User: I'd like to learn what makes a nanobody better against a profilin from a tailed phage, starting from one design. The sequences are below, numbered sequentially along each chain rather than by an antibody scheme.
Target, profilin (possibly one domain of it): MGEDSQEVQSAVEGSKVKGLNTEVTDNLELFSKHFTMKERNGIIMITHNETGKVVKRAKSTTAIHEWVTRAIVVLKEHYV
Starting nanobody: QVQLQESGGGLVQAGGSLRLSCAASGTLSRFNDMGWYRQAPGKEREFVATISIRGTTNYADSVKGRFTISRDNAKNTVYLQMNSLKPEDTAVYYCAVLDYDPGSPNGFTEYWGQGTQVTVSS

Here is the predicted structure of the unmutated complex.
Amino acid sequence: MGEDSQEVQSAVEGSKVKGLNTEVTDNLELFSKHFTMKERNGIIMITHNETGKVVKRAKSTTAIHEWVTRAIVVLKEHYV
Amino acid sequence: QVQLQESGGGLVQAGGSLRLSCAASGTLSRFNDMGWYRQAPGKEREFVATISIRGTTNYADSVKGRFTISRDNAKNTVYLQMNSLKPEDTAVYYCAVLDYDPGSPNGFTEYWGQGTQVTVSS
Repeated sequence: MGEDSQEVQSAVEGSKVKGLNTEVTDNLELFSKHFTMKERNGIIMITHNETGKVVKRAKSTTAIHEWVTRAIVVLKEHYV
Repeated sequence: QVQLQESGGGLVQAGGSLRLSCAASGTLSRFNDMGWYRQAPGKEREFVATISIRGTTNYADSVKGRFTISRDNAKNTVYLQMNSLKPEDTAVYYCAVLDYDPGSPNGFTEYWGQGTQVTVSS
């Protein structure tokens, strides 16, 4: 909650609101193109779409959020 | 397989400095992040800092202005310069790498070091 709120607040202060919404949407679109997130029995699993393999598995929403944030940075550097 | 080796931990007085290093052996792709996490006794592991291959950095609020992350891409080594250390910085510090290879079966692979102890005394 606080980390997400702070990241959004900082981006709004440093850019126009329209640009921020587009970047968030672009990041989620890029991630979902390659990975799918599902929850089963309290375990969150991230699957690589092309291979069907589970590449991250955790019960903690914090751990998953951290992993996804890292992954998006790396994906943007590869694809963008 | 990639192996991570941390160094530079130790005991230091409050206000002091330490520099952690973590060298990755083996083959990483061209696209990865490297970073540091820490875990104090009785607490969950927490994010400290990350740096991407292109130099994009992120820091936890609790360390901004005091810690600086950097990397040497030729050596596949990440560093954490820790200044103005406080007793609450006491923890085991873990090196981590998230490596992306779209040609591999997993896409992403996560590597973790064994950890290095940092103790900041009053």
How does the starting design sit on the target?

Expert: Mostly through CDR3, with CDR1 and CDR2 helping. No experiment stands behind any of this: the structures and the effects on binding are all computed. In the model, the binder's Phe108 and Leu98 lie against a greasy patch around the target's Trp67 and Ala71. The binder's Tyr100 packs nearby on Phe35, Val74, Leu75, His78 and Tyr79, and also hydrogen-bonds to Tyr79. Charge matters too: the binder's Asp33 pairs with the target's Arg70, and its Glu110 with both Arg70 and Lys56. In CDR2, Ser52 and Arg54 hold the target's Glu77. At the far edge of CDR3, Pro105 and Asn106 meet the target's Thr51, Lys53 and Val55. Each variant is compared with the best design so far, the reference, and replaces it only if predicted to bind better.

User: Statement: leucine in place of Val97, glycine in place of Pro102 and tyrosine in place of Pro105 would impair recognition of the target. True?

Expert: True, recognition is predicted to be impaired, and by a lot. In the reference, Pro102 packs on the target's His78, while Pro105 packs on Lys53 and its backbone hydrogen-bonds to Thr51. Val97 only grazes Arg70. In the variant, the model can't place any of the three new residues reliably, so no replacement contacts can be read. Tyrosine's extra bulk at 105 may be part of the trouble, but the mutations can't be separated.

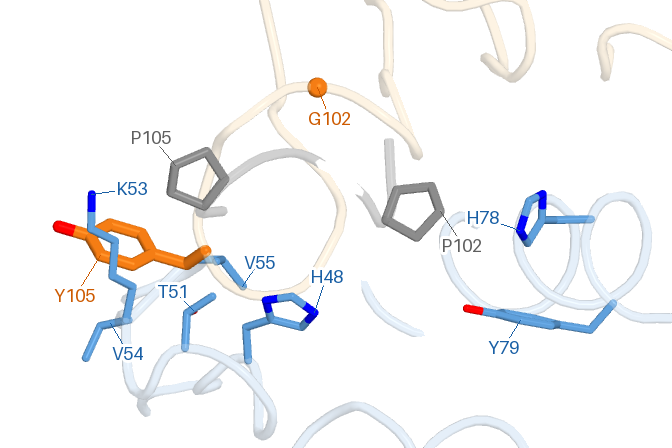
Tyrosine in place of Pro105 and glycine in place of Pro102, laid onto the earlier pose, with the old side chains gray, the new ones orange and target residues including Thr51, Lys53 and His78 blue. These views use one predicted model apiece and draw its polar contacts as dashes; the text counts only contacts that most of the models share.

User: Is the pair proline in place of Ile53 and aspartate in place of Tyr100 an upgrade over the reference for binding?

Expert: No, it's a steep predicted downgrade. Tyr100 has broad packing and a hydrogen bond to the target's Tyr79 to lose, whereas Ile53 makes only slight contact with Glu77. Neither new residue gets a trustworthy position. Aspartate is small and charged, so it probably can't replace an aromatic ring against Phe35, Val74 and Leu75.

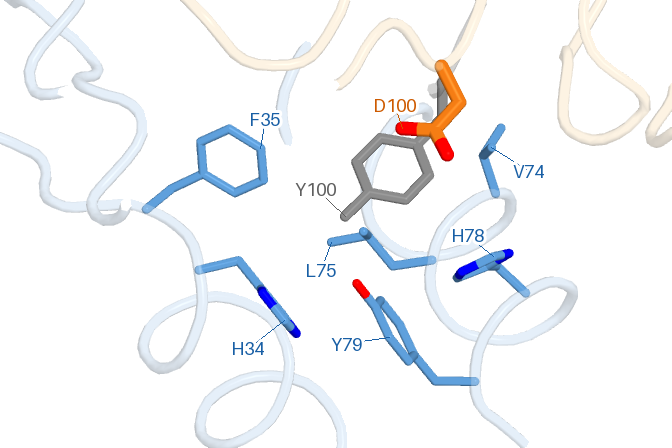
Aspartate in place of Tyr100, laid onto the earlier pose, near the target's Phe35, Val74, Leu75, His78 and Tyr79.

User: Is glutamate in place of Asp33, together with arginine in place of Asn106, an upgrade?

Expert: No, a predicted downgrade, though a less severe one. Glu33 still packs on the target's Arg70, but the salt bridge is gone. Arg106 gives up Asn106's packing on Val55, and its side chain hydrogen-bonds to the backbone of Val54 instead. Elsewhere, the binder's Arg54 loses its backbone hydrogen bond to Glu77, and Tyr100 stops packing on Phe35 and Tyr79. Keeping the negative charge at 33 evidently isn't enough to keep the salt bridge in this model; glutamate's longer side chain may be why.

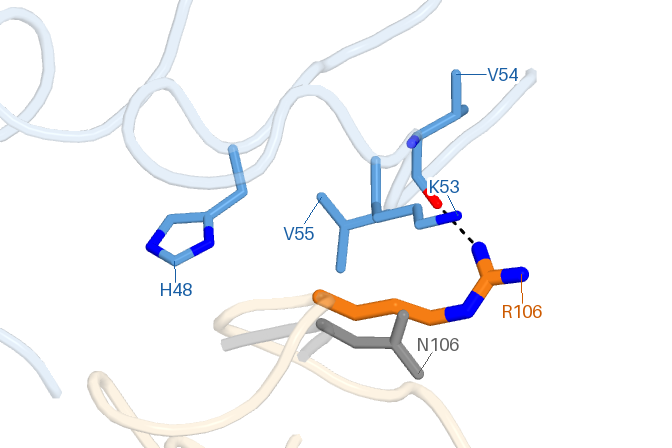
Arginine in place of Asn106, near the target's His48, Lys53, Val54 and Val55.

User: Should histidine in place of Arg54 and serine in place of Asn106 be avoided as a pair?

Expert: Yes, binding is predicted to drop sharply. Arg54 packs on the target's Glu77, and both its backbone and its side chain hydrogen-bond there. Asn106 packs on Val55. The model is unsure where either replacement goes. The contacts at stake don't by themselves explain so large a fall, and the pair doesn't show which mutation matters more.

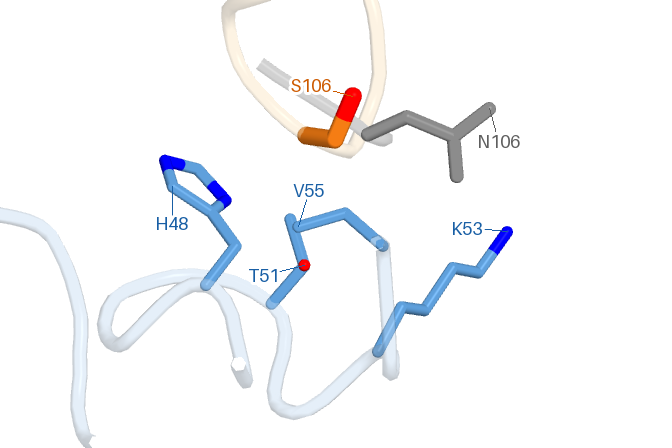
Serine in place of Asn106, near the target's His48, Thr51, Lys53 and Val55.

User: Is phenylalanine in place of Leu98, with valine in place of Tyr100, expected to increase the affinity of the binder for the target?

Expert: No; a large decrease is expected. Leu98 packs on the target's Trp67, Arg70 and Ala71, next to the ground covered by Tyr100. Both new side chains are hydrophobic, yet neither is placed with any certainty. Valine has no ring and no hydroxyl, so it can't restore the side-chain hydrogen bond to Tyr79, which may contribute to the loss.

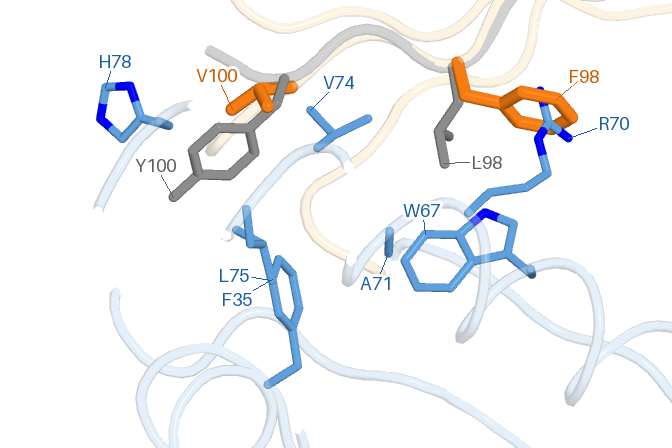
Valine in place of Tyr100 and phenylalanine in place of Leu98, laid onto the earlier pose, near the target's Phe35, Trp67, Arg70, Ala71 and Leu75.

User: Statement: arginine in place of Tyr100, tyrosine in place of Phe108 and serine in place of Glu110 would impair recognition of the target. True?

Expert: True, recognition is predicted to be badly impaired. The three original residues cover much of the interface: Tyr100 and Phe108 on the greasy patch, Glu110 in salt bridges with the target's Lys56 and Arg70. None of the replacements settles into a dependable position. Serine is uncharged and can't form those salt bridges, a likely factor among several.

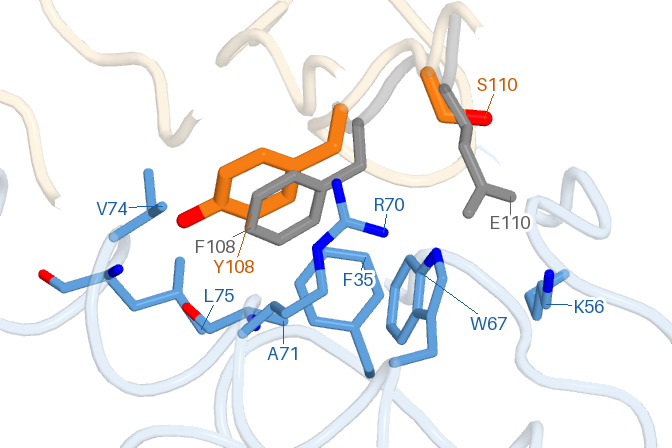
Tyrosine in place of Phe108 and serine in place of Glu110, laid onto the earlier pose, near the target's Phe35, Lys56, Trp67, Arg70 and Ala71.

User: Is phenylalanine in place of Ser52, plus leucine in place of Ile53, an upgrade over the reference for binding?

Expert: No, it's a predicted downgrade, and a clear one. Ser52 hydrogen-bonds to the target's Glu77, which Ile53 only brushes. Both new residues are poorly defined in the model. Phenylalanine's side chain can't hydrogen-bond to an acid as serine's can, so a lost polar contact is a plausible cause.

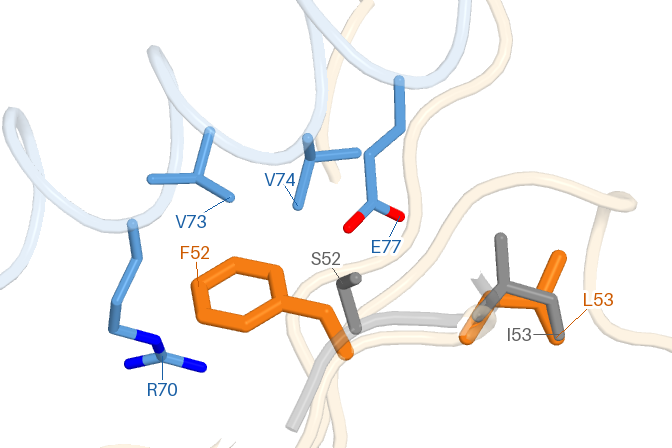
Phenylalanine in place of Ser52 and leucine in place of Ile53, near the target's Arg70, Val73, Val74 and Glu77.

User: Is the triple of serine in place of Asp33, leucine in place of Asn106 and leucine in place of Phe108 an upgrade?

Expert: No, a clear predicted downgrade. It puts at risk Asp33's salt bridge to the target's Arg70, Asn106's packing on Val55, and Phe108's packing on Phe35, Trp67, Ala71, Val74 and Leu75. The model gives no firm position for any replacement. Serine has no charge to offer Arg70, which may hurt, but the triple doesn't isolate that effect.

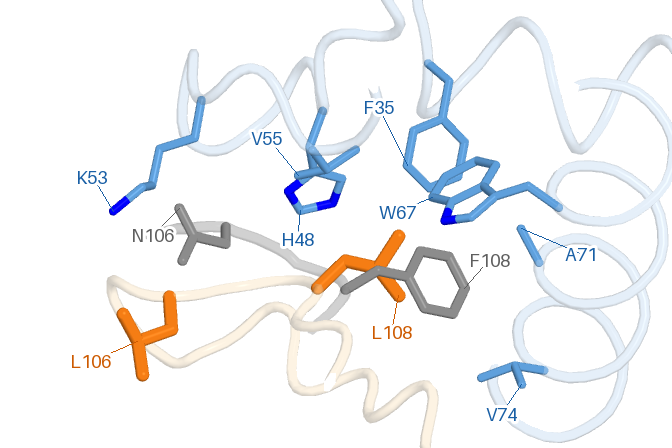
Leucine in place of Phe108 and leucine in place of Asn106, near the target's Phe35, Val55, Trp67, Ala71 and Val74.

User: Should leucine in place of Phe108 and valine in place of Glu110 be avoided together?

Expert: Yes, binding is predicted to drop heavily. Phe108 is the ring at the center of the greasy contact, and Glu110 bridges the target's Lys56 and Arg70. Both replacements end up without a reliable position. Valine can't pair with positive charges, so lost charge pairing probably contributes, alongside whatever the missing ring costs.

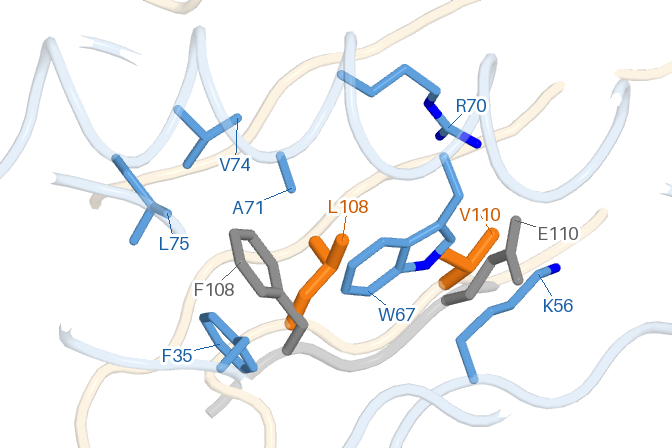
Leucine in place of Phe108 and valine in place of Glu110, laid onto the earlier pose, near the target's Phe35, Lys56, Trp67, Arg70 and Val74.

User: Is the combination of aspartate in place of Leu98, alanine in place of Pro105 and tyrosine in place of Phe108 expected to increase the affinity of the binder for the target?

Expert: No; a large decrease is expected. Leu98 and Phe108 both pack on the target's Trp67 and Ala71, while Pro105 sits by Thr51 and Lys53. All three new residues are left uncertain in the model. A charged aspartate is a poor match for the hydrophobic surface Leu98 covers, which is one likely reason.

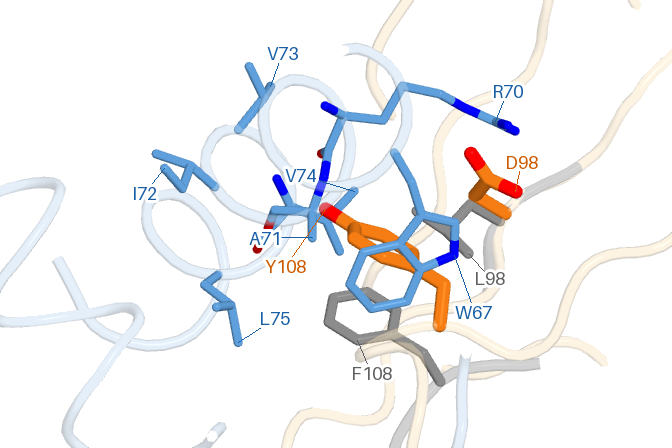
Tyrosine in place of Phe108 and aspartate in place of Leu98, laid onto the earlier pose, near the target's Trp67, Arg70, Ala71, Val74 and Leu75.

User: Statement: glycine in place of Pro105 and tyrosine in place of Asn106 would impair recognition of the target. True?

Expert: Not true; recognition is predicted to improve, so both mutations carry forward into a new reference. The contacts don't explain why. Pro105's packing and backbone hydrogen bond give way to a light touch by Gly105 on the target's Thr51 and Lys53. Tyr106 skims those two and Val55, where Asn106 had packed on Val55. Tyr100 even loses its packing on Val74. A more flexible glycine may let the loop settle better, but that is only a guess.

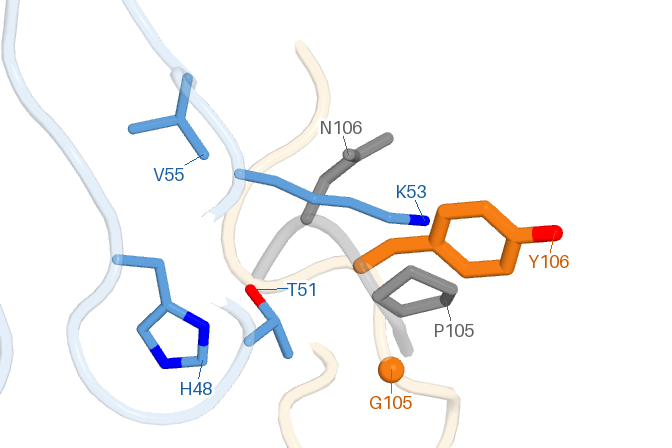
Tyrosine in place of Asn106 and glycine in place of Pro105, near the target's His48, Thr51, Lys53 and Val55.

User: Against that new reference, is glutamate in place of Tyr100 with leucine in place of Gly105 an upgrade for binding?

Expert: No, it's a severe predicted downgrade. Tyr100 here packs on the target's Leu75, His78 and Tyr79 and hydrogen-bonds to Tyr79; Gly105 has only light contacts. The model loses track of both replacements. Glutamate puts a charge where an aromatic ring had been packing, a probable source of at least some of the loss.

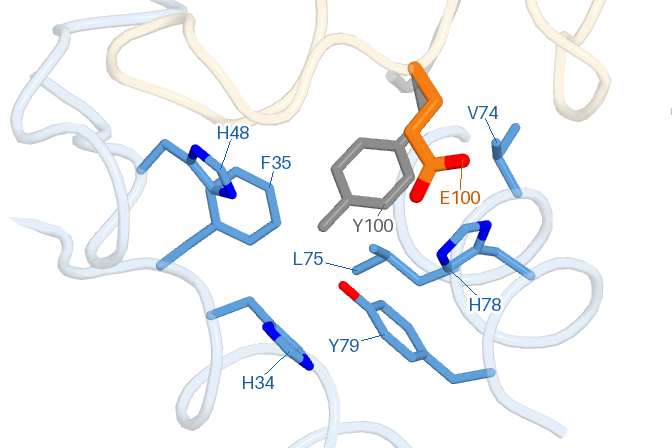
Glutamate in place of Tyr100, laid onto the earlier pose, near the target's Phe35, Val74, Leu75, His78 and Tyr79.

User: Is threonine in place of Ala96, along with proline in place of Val97, an upgrade?

Expert: No, a large predicted downgrade. That isn't obvious from the contacts, since Ala96 and Val97 each make only marginal contact with the target's Arg70. Neither new residue is confidently placed. Proline restricts the backbone, so it may disturb the shape of CDR3 rather than break a particular contact.

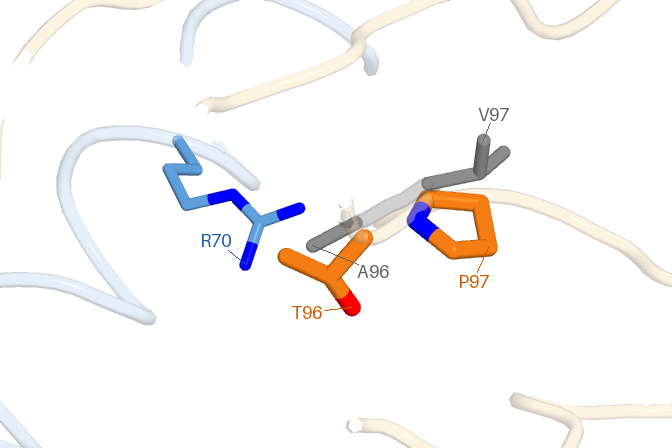
Threonine in place of Ala96 and proline in place of Val97, laid onto the earlier pose, near the target's Arg70.

User: Should threonine in place of Ile53, glycine in place of Arg54 and leucine in place of Thr109 be avoided?

Expert: No, the set is predicted to boost binding, and all three mutations join the reference. Gly54 keeps the backbone hydrogen bond to the target's Glu77, but the arginine side chain's packing and hydrogen bond disappear. Thr53 touches Glu77 as lightly as Ile53 did, and residue 109 has no steady target contact before or after. Tyr100 regains its packing on Val74. That is a small gain to set against the losses, so the contacts leave the improvement largely unexplained.

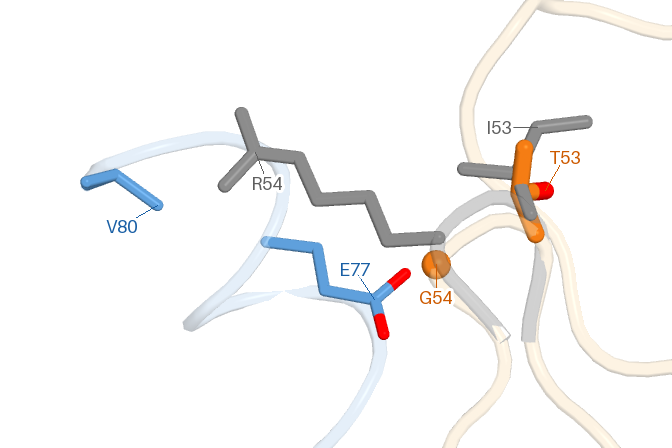
Glycine in place of Arg54 and threonine in place of Ile53, near the target's Glu77 and Val80.

User: With those carried forward, is asparagine in place of Asp33 plus serine in place of Gly107 expected to increase the affinity of the binder for the target?

Expert: No; a large decrease is expected. Asn33 still packs on the target's Arg70 but loses the salt bridge, as a neutral side chain must. Ser107 lightly touches Lys53 and Val55 as well as His48, the only one Gly107 reached. Meanwhile Tyr100 stops packing on Phe35 and Tyr79. The lost charge pairing is a reasonable suspect.

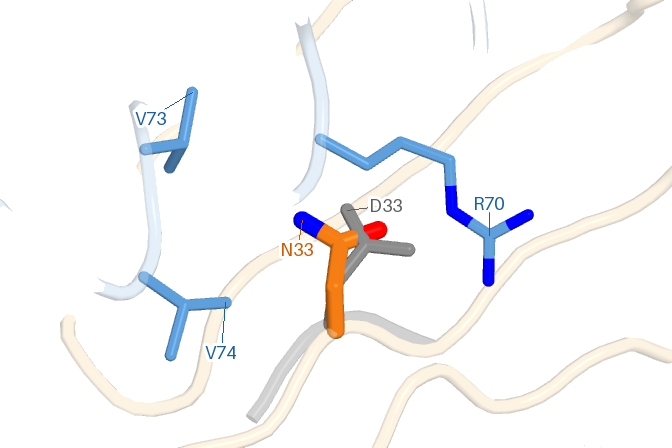
Asparagine in place of Asp33, near the target's Arg70, Val73 and Val74.

User: Statement: arginine in place of Gly54, leucine in place of Ala96 and tyrosine in place of Gly105 would impair recognition of the target. True?

Expert: True, recognition is predicted to be strongly impaired. In the reference, the backbones of Gly54 and Gly105 hydrogen-bond to the target's Glu77 and Thr51, and Ala96 just reaches Arg70. The model can't pin down any of the replacements. Arginine occupied position 54 in earlier references, so added bulk at 96 or 105 may matter more, though the triple can't settle it.

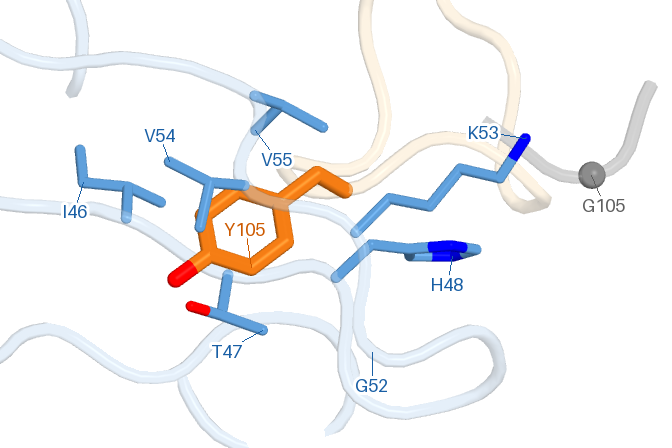
Tyrosine in place of Gly105, laid onto the earlier pose, near the target's His48, Gly52, Lys53, Val54 and Val55.

User: Is the set of asparagine in place of Thr56, alanine in place of Leu98 and methionine in place of Glu110 an upgrade over the reference for binding?

Expert: No, it's a large predicted downgrade. Thr56 packs on the target's Val73, Leu98 on Trp67, Arg70 and Ala71, and Glu110 bridges Lys56 and Arg70. Confidence in all three positions vanishes. Methionine has no charge for those salt bridges, which may explain part of the fall.

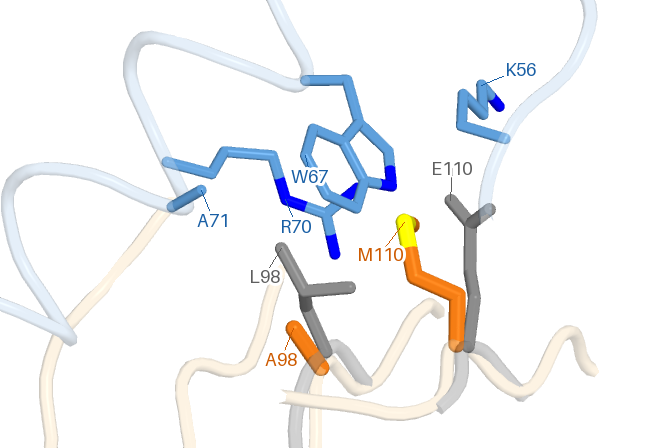
Methionine in place of Glu110 and alanine in place of Leu98, laid onto the earlier pose, near the target's Lys56, Trp67, Arg70 and Ala71.

User: Is tyrosine in place of Thr50, with threonine in place of Tyr106 and isoleucine in place of Phe108, an upgrade?

Expert: No, a steep predicted downgrade. Thr50 packs on the target's Arg70, Tyr106 on Lys53, and Phe108 across the greasy patch. None of the new residues is positioned convincingly. Isoleucine is hydrophobic but not aromatic, so it may not substitute for phenylalanine beside Trp67 and Phe35.

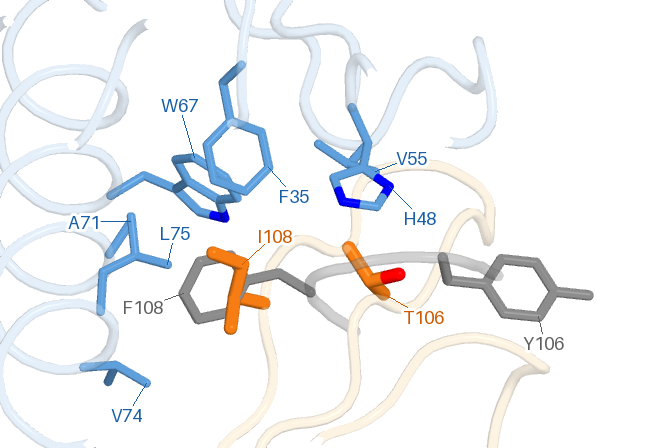
Isoleucine in place of Phe108 and threonine in place of Tyr106, near the target's Phe35, Val55, Trp67, Ala71 and Leu75.

User: Should phenylalanine in place of Leu98 and isoleucine in place of Phe108 be avoided as a pair?

Expert: Yes, binding is predicted to fall a long way. The pair keeps one aromatic and one aliphatic residue but swaps their places, and the model can't place either confidently. Leu98 and Phe108 share the target's Trp67 and Ala71, so each shape probably suits its own spot.

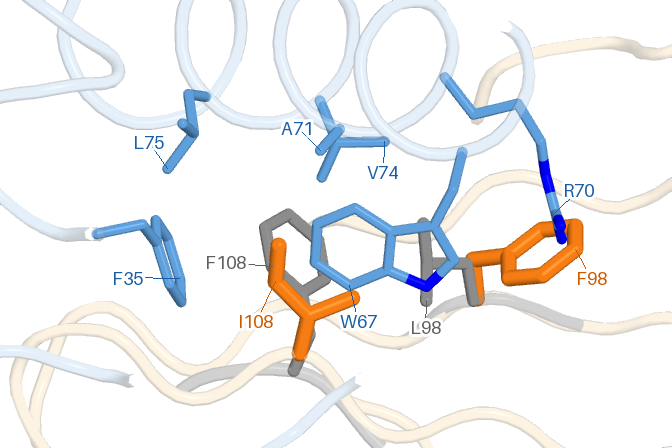
Isoleucine in place of Phe108 and phenylalanine in place of Leu98, laid onto the earlier pose, near the target's Phe35, Trp67, Arg70, Ala71 and Leu75.

User: Which design comes out best overall, and what does this target want from a binder?

Expert: The best is the reference carrying Thr53, Gly54, Gly105, Tyr106 and Leu109. It is predicted to bind far better than the starting design, with moderate confidence in its interface.
Final nanobody: QVQLQESGGGLVQAGGSLRLSCAASGTLSRFNDMGWYRQAPGKEREFVATISTGGTTNYADSVKGRFTISRDNAKNTVYLQMNSLKPEDTAVYYCAVLDYDPGSGYGFLEYWGQGTQVTVSS

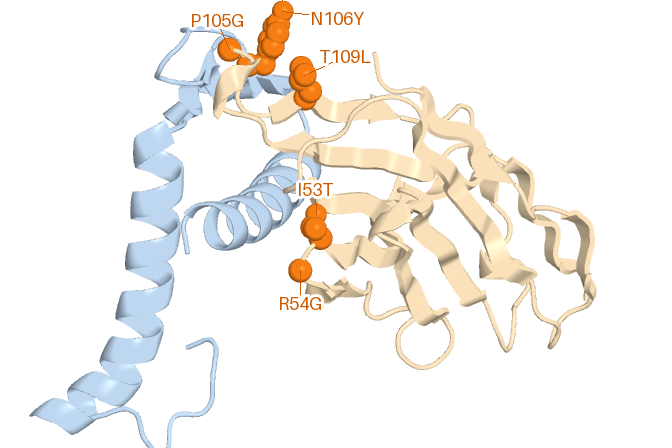
The whole final complex, with the target pale blue, the binder pale orange and the side chains that differ from the start shown as orange spheres.

As for the lessons, every variant combines mutations, so no position is tested alone. The predictions favor keeping an aromatic ring at 108 and leucine at 98 against the target's Trp67 and Ala71; tyrosine, leucine and isoleucine all appear in losing sets at 108, as do phenylalanine, alanine and aspartate at 98. They favor tyrosine at 100, which both packs and hydrogen-bonds to Tyr79; acids, arginine and valine there all come with large losses. Phenylalanine specifically looks safest at 108, since even tyrosine fares badly in company.

The target's Arg70 and Lys56 call for negative charge: aspartate at 33, where even glutamate loses the salt bridge, and glutamate at 110, where every uncharged replacement sits in a losing variant. Serine at 52 suits Glu77, on the evidence of one losing pair.

The edges are more permissive, but not free. Glycine at 54 and 105 and tyrosine at 106 belong to winning combinations, while leucine or tyrosine at 105 appears only in losing ones. Proline at 97 is best avoided, though its partner may share the blame. Above all, the predictions favor protecting the greasy center and its charged rim, and making changes around them, where gains can appear that contacts alone don't explain.